# Reshaping an antibody against a DUF2805 protein

The target is a DUF2805 domain-containing protein from Burkholderiales: MAKTAPRLSPEDLKRVIATAWEDRPPYNKVLLEHGIGHGALVALLKRELTPTAYKLWTARGKAAKGPASKSTWPHGR

The starting binder is an antibody Fv: VH: EVQLVQSGAEVKKPGSSVKVSCKASGGIFSLHDISWVRQAPGQGLEWMGVIILVFDTTNYAQKFQGRVTITADESTSTAYMELSSLRSEDTAVYYCARGEKVIGPPHYWGQGTLVTVSS VL: NFMLTQPHSVSESPGKTVTISCTRSSGSIRSSVIQWYQQRPGSAPTTVIYENSMRPSGVPDRFSGSIDSSSNSASLTISGLKTEDEADYYCQSFELSRFLLVFGGGTKLTVL

Numbering runs sequentially along each chain. Antibody residues are labelled VH or VL, and unlabelled ones belong to the target.

The site is mostly helical. VH covers a largely hydrophobic strip of Pro10, Leu13, Ile17 and Trp21, pairs VH Glu74 with Lys14, and lays CDR-H3 along Arg47 through Thr50. VL meets Pro51, Thr52, Ala53 and Leu56. All structures and binding outcomes here are predictions, not measurements.

## Variant 1: VH Ser30 to Trp, VH Val102 to Tyr

VH Ser30 grazes Lys14, while VH Val102 nestles among Ile17, Glu48 and Leu49. The pair is predicted to impair binding, so the start remains the working design. No reliable pose emerges, but the aromatic rings may be too bulky.

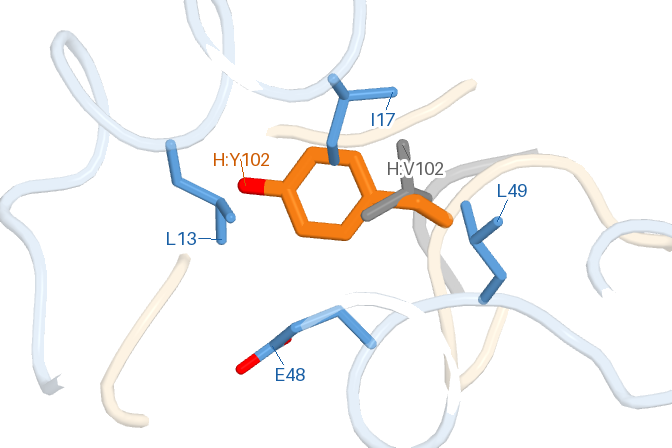
VH Val102 to Tyr near Ile17, Glu48 and Leu49, with the old side chain gray, the new one orange and target residues blue. Only one of the repeated predictions is pictured each time, with dashes for its possible hydrogen bonds; the text follows the consensus of the predictions, so the two can differ.

## Variant 2: VL Glu51 to Thr

In CDR-L2, VL Glu51 rests against Pro51 and hydrogen-bonds to Thr52. Predicted affinity is lower with Thr. Its placement is uncertain, though it may be too short to keep that bond.

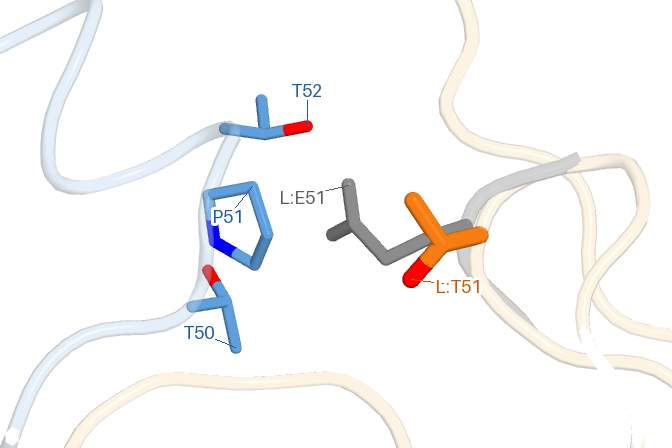
VL Glu51 to Thr beside Pro51 and Thr52.

## Variant 3: VH Ile28 to Leu, VH Phe55 to Tyr

VH Ile28 in CDR-H1 touches Pro10, and VH Phe55 in CDR-H2 leans on Trp21. The variant scores far below the working design. Both mutations are conservative, and without a dependable structure the drop is unexplained.

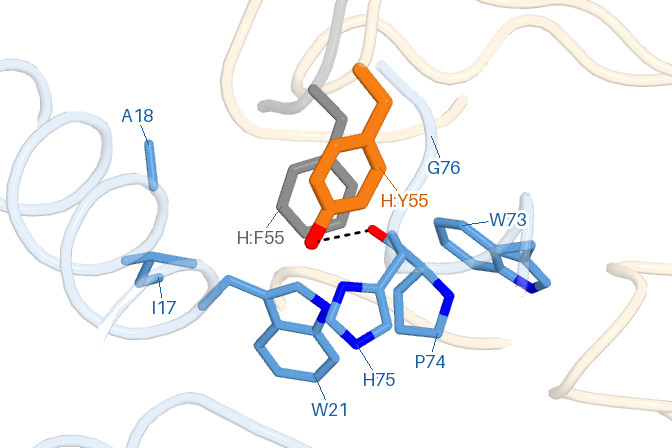
VH Phe55 to Tyr near Ile17, Ala18 and Trp21.

## Variant 4: VH His32 to Leu, VH Val102 to Trp, VL Phe99 to Asn

Of these, only VH Val102 consistently meets the target, at Ile17, Glu48 and Leu49. Predicted affinity is much lower, and the complex cannot be modelled confidently. Crowding by Trp would fit variant 1, although neither variant isolates this position.

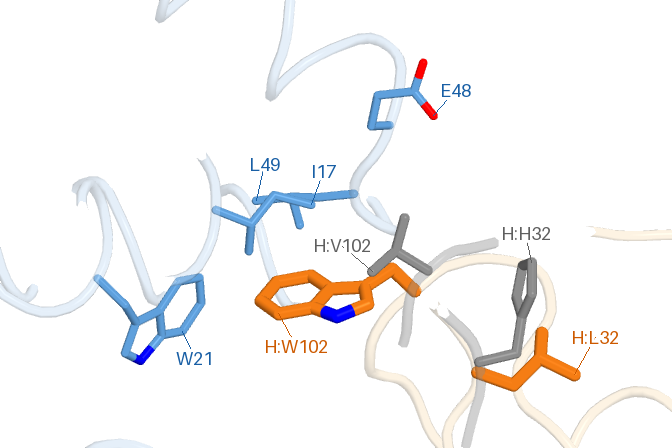
VH Val102 to Trp and VH His32 to Leu, with Ile17, Glu48 and Leu49.

## Variant 5: VL Ser97 to Arg

VL Ser97 in CDR-L3 lies against Leu56. Arg is predicted to improve binding and joins the working design. It keeps the Leu56 contact, while VH Asp56 gains a salt bridge to Lys14 and VH Thr57 reaches Pro74. The longer side chain may help by shifting how the whole Fv sits.

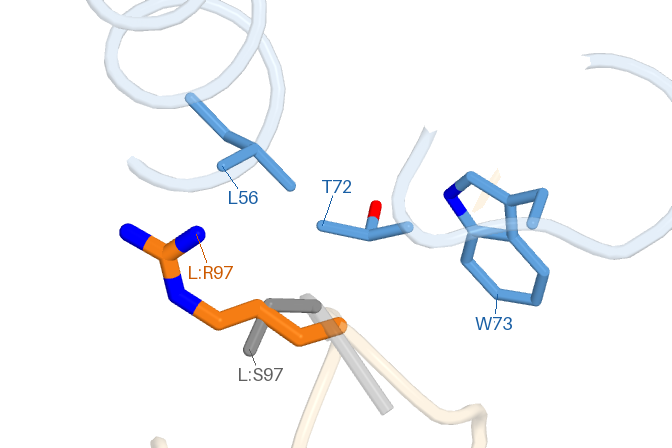
VL Ser97 to Arg near Leu56, Thr72 and Trp73.

## Variant 6: VH Val54 to Tyr, VL Arg97 to His

VH Val54 in CDR-H2 contacts Lys14 and Ile17, and VL Arg97 contacts Leu56. Together the mutations are predicted to impair binding severely. No trustworthy pose shows why; Tyr might crowd the helix, or His might replace Arg poorly.

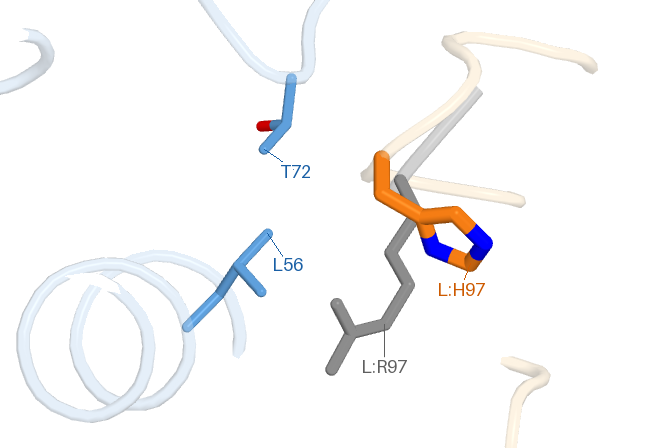
VL Arg97 to His near Leu56 and Thr72.

## Variant 7: VL Arg97 to Ser, VL Phe99 to Leu

VL Arg97 sits on Leu56, and VL Phe99 now meets Trp73. This variant scores far below the working design. Leu still reaches Trp73, but Ser only skims the target, and VH Val54 and VH Asp56 lose Lys14. Undoing variant 5 probably contributes.

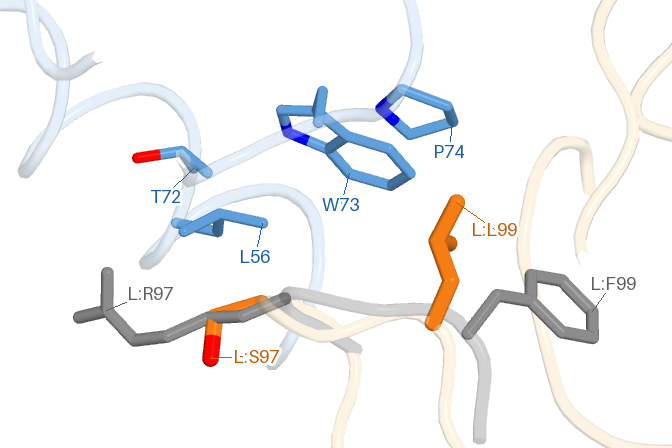
VL Arg97 to Ser and VL Phe99 to Leu, near Leu56 and Trp73.

## Variant 8: VH Glu100 to Asp

VH Glu100 in CDR-H3 has no lasting contact with the target. Predicted affinity is about the same, and Glu stays. Asp keeps the charge and also sits off the interface, which likely explains the tie.

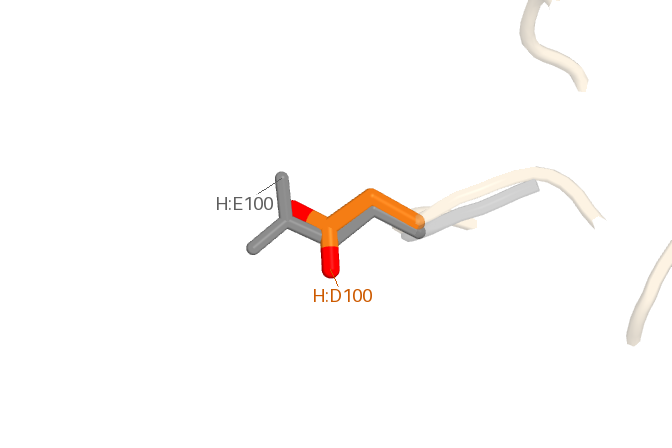
VH Glu100 to Asp, with no target residue close enough to draw.

## Variant 9: VH Asp33 to Ala, VH Gly99 to Pro, VH Ile103 to Leu

VH Ile103 in CDR-H3 touches Trp21 and Trp73; the other two make no regular contact. The trio scores above the working design and is carried forward. Leu keeps both partners and adds Ala53, although VH Lys101 loses its hydrogen bond to the Arg47 backbone. Leu may fit this hydrophobic patch better. Ala and Pro stay off the target, though Pro could stiffen the loop.

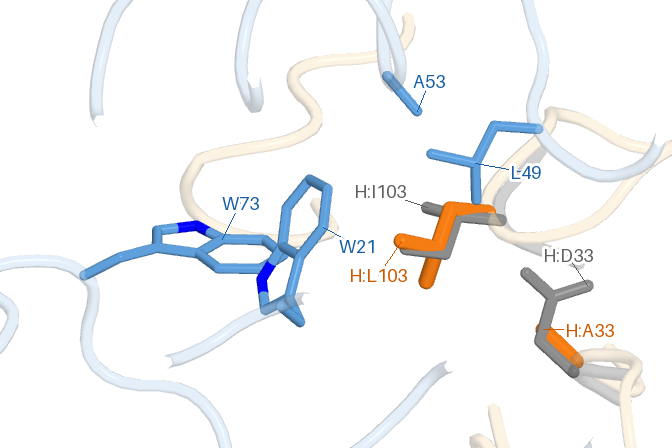
VH Ile103 to Leu and VH Asp33 to Ala, with Trp21, Ala53 and Trp73.

## Variant 10: VH Leu53 to Glu, VH Val102 to Arg, VL Arg97 to Ser

The VH Leu53 backbone hydrogen-bonds to Lys14, VH Val102 sits among Ile17, Glu48 and Leu49, and VL Arg97 meets Leu56. Predicted affinity is far lower. The new Arg contacts Leu13 instead and loses Val's backbone bond to Glu48, while Glu and Ser make only glancing contact. A long, charged residue probably suits Val's niche poorly, but all three mutations could contribute.

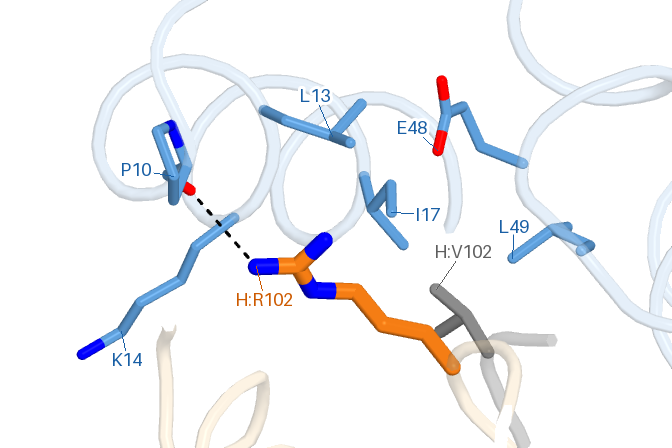
VH Val102 to Arg among Leu13, Ile17, Glu48 and Leu49.

## Variant 11: VL Glu51 to Lys

VL Glu51 still touches Pro51 and bonds to Thr52. Reversing its charge is predicted to impair binding greatly. Lys keeps Pro51, loses the Thr52 bond and lies against Lys55; elsewhere, VH Glu74 parts from Lys14. Losing a hydrogen-bond acceptor and bringing like charges together are the likely costs.

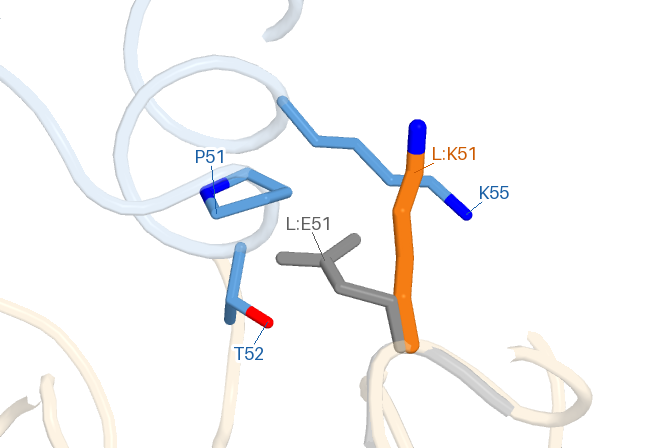
VL Glu51 to Lys near Pro51, Thr52 and Lys55, with the old binder overlaid on the new pose.

## Variant 12: VH His32 to Gly, VL Phe99 to Gly, VL Leu101 to Tyr

None of these residues engages the target consistently at this stage. The variant scores far below the working design. VL Gly99 brushes Trp73, whose VH partners change, and VH Leu53 and VH Asp56 lose their bonds to Lys14. The glycines may loosen the supporting loops.

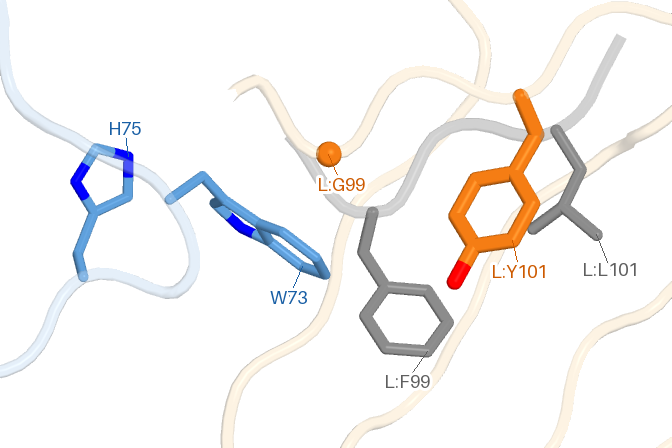
VL Phe99 to Gly and VL Leu101 to Tyr, with Trp73 and His75.

## Variant 13: VL Arg97 to Val

VL Arg97 rests on Leu56. Val scores about level with it, and Arg is retained. Val only grazes Leu56, suggesting that neither close contact nor positive charge is essential here.

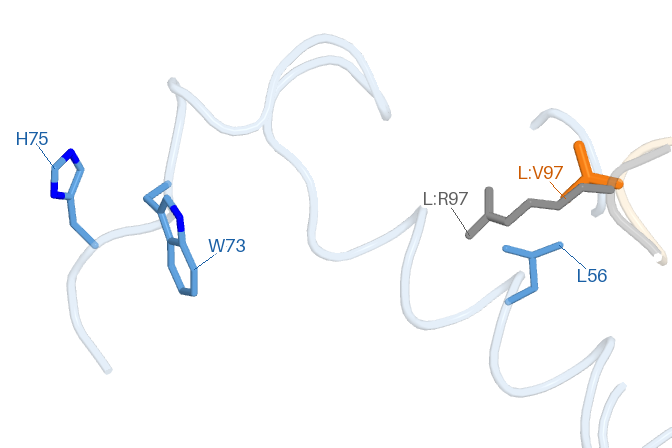
VL Arg97 to Val near Leu56, Trp73 and His75.

## Variant 14: VH His32 to Leu, VH Glu100 to Asp

Neither residue has a stable target partner. Predicted affinity is higher, and both mutations enter the working design. They remain off the interface, but neighbouring VH Leu31 now reaches Ile17. Since Asp alone was neutral earlier, Leu may be helping by adjusting CDR-H1.

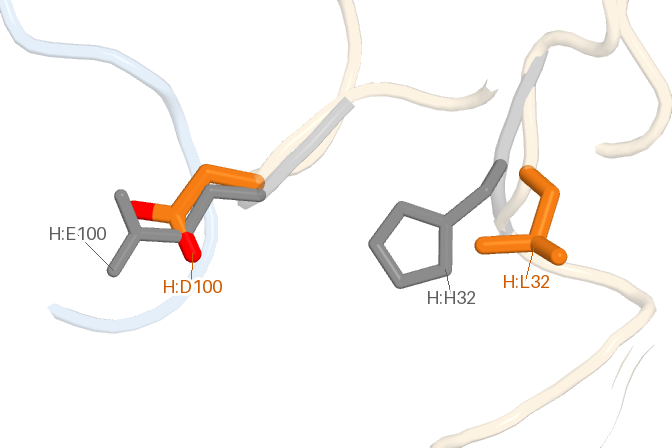
VH His32 to Leu and VH Glu100 to Asp, with no target residue in drawing range.

## Variant 15: VH Ile28 to Arg, VH Phe55 to His, VL Glu51 to Asp

VH Ile28 touches Pro10, VH Phe55 covers Ala18 and Trp21, and VL Glu51 holds Pro51 and Thr52. The combination is predicted to impair binding. Arg forms a salt bridge with Glu48, and Asp with Lys55. However, Asp leaves Pro51 and Thr52, His loses Ala18, and VH Leu31 and VH Val102 slip off Ile17. The new charge pairs apparently cannot repay these losses.

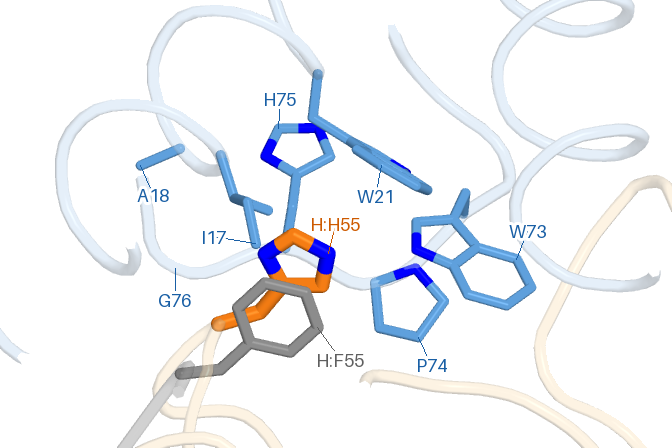
VH Phe55 to His near Ile17, Ala18 and Trp21.

## Variant 16: VH Ser30 to Thr, VH Val54 to Leu, VL Glu51 to Asp

VH Ser30 skims Pro10 and Lys14, VH Val54 touches Ile17, and VL Glu51 holds Pro51 and Thr52. Predicted affinity is essentially unchanged, so the working design stands. Leu spreads over Lys14, Ile17 and Ala18, while Thr remains peripheral. Asp still bonds to the Thr52 side chain but loses its backbone and Pro51. Gains and losses may cancel.

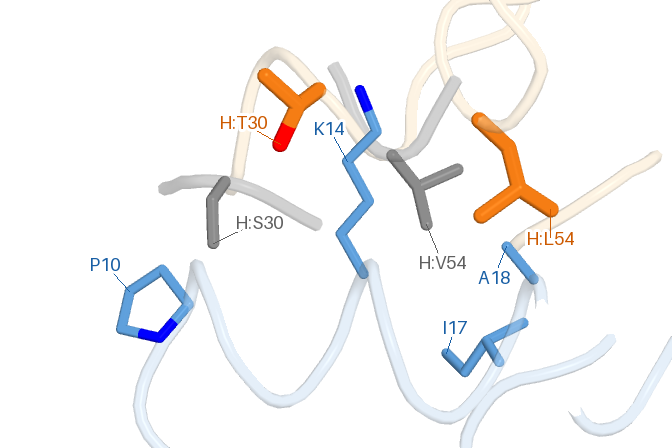
VH Val54 to Leu and VH Ser30 to Thr, near Lys14, Ile17 and Ala18.

## Variant 17: VH Leu103 to Ile

VH Leu103 lies against Trp21 and Ala53. The reversion scores far below the working design. Ile keeps both partners and adds a backbone bond to Thr50, though VH Leu31 loses Ile17. The contacts do not readily explain so large a drop, but it supports a role for Leu in variant 9.

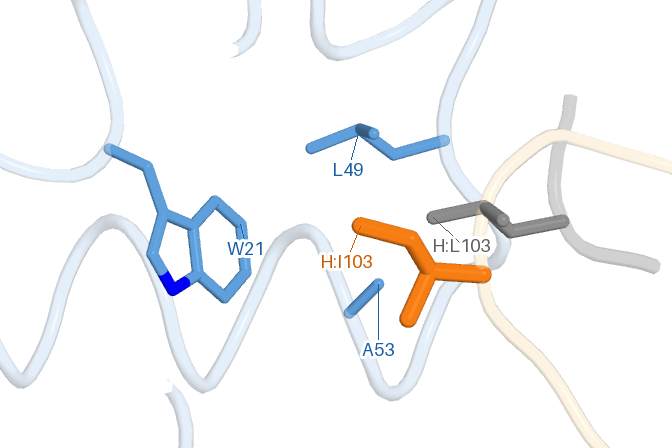
VH Leu103 to Ile beside Trp21, Leu49 and Ala53.

## The resulting design

Variant 14 is the best overall, with predicted affinity far higher than the start's. It carries VL Ser97 to Arg and, in VH, His32 to Leu, Asp33 to Ala, Gly99 to Pro, Glu100 to Asp and Ile103 to Leu. Its interface is modelled confidently.

Its sequence is: VH: EVQLVQSGAEVKKPGSSVKVSCKASGGIFSLLAISWVRQAPGQGLEWMGVIILVFDTTNYAQKFQGRVTITADESTSTAYMELSSLRSEDTAVYYCARPDKVLGPPHYWGQGTLVTVSS VL: NFMLTQPHSVSESPGKTVTISCTRSSGSIRSSVIQWYQQRPGSAPTTVIYENSMRPSGVPDRFSGSIDSSSNSASLTISGLKTEDEADYYCQSFELRRFLLVFGGGTKLTVL

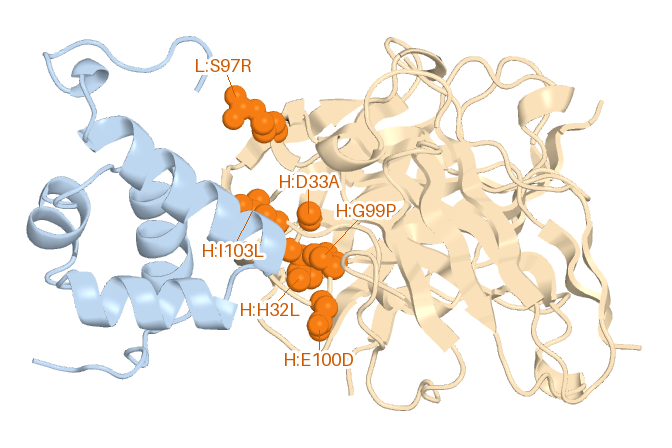
The final complex, with the target pale blue, the binder pale orange and the mutated side chains as orange spheres.

## What this target wants

The predictions favor moderately sized hydrophobic side chains along Pro10 through Trp21, supplied by VH Ile28, Leu31, Val54 and Phe55. In CDR-H3, they favor compact VH Val102 between Ile17 and Leu49, and Leu over Ile at VH 103, against Trp21 and Ala53.

Polar contacts frame this core. VH Asp56 and VH Glu74 pair with Lys14, and an acid at VL 51, with Glu the safest choice, bonds to Thr52. Beside Leu56, VL 97 scores better as Arg than Ser, though Val also serves. Supporting residues such as VH Leu32 may matter without touching the target.

The clearest things to avoid are Lys or Thr at VL 51 and Ile at VH 103. Bulky or charged residues at VH 102, Tyr at VH 54, more polar rings at VH 55 and new loop glycines also look unfavorable, although each appears only alongside other mutations.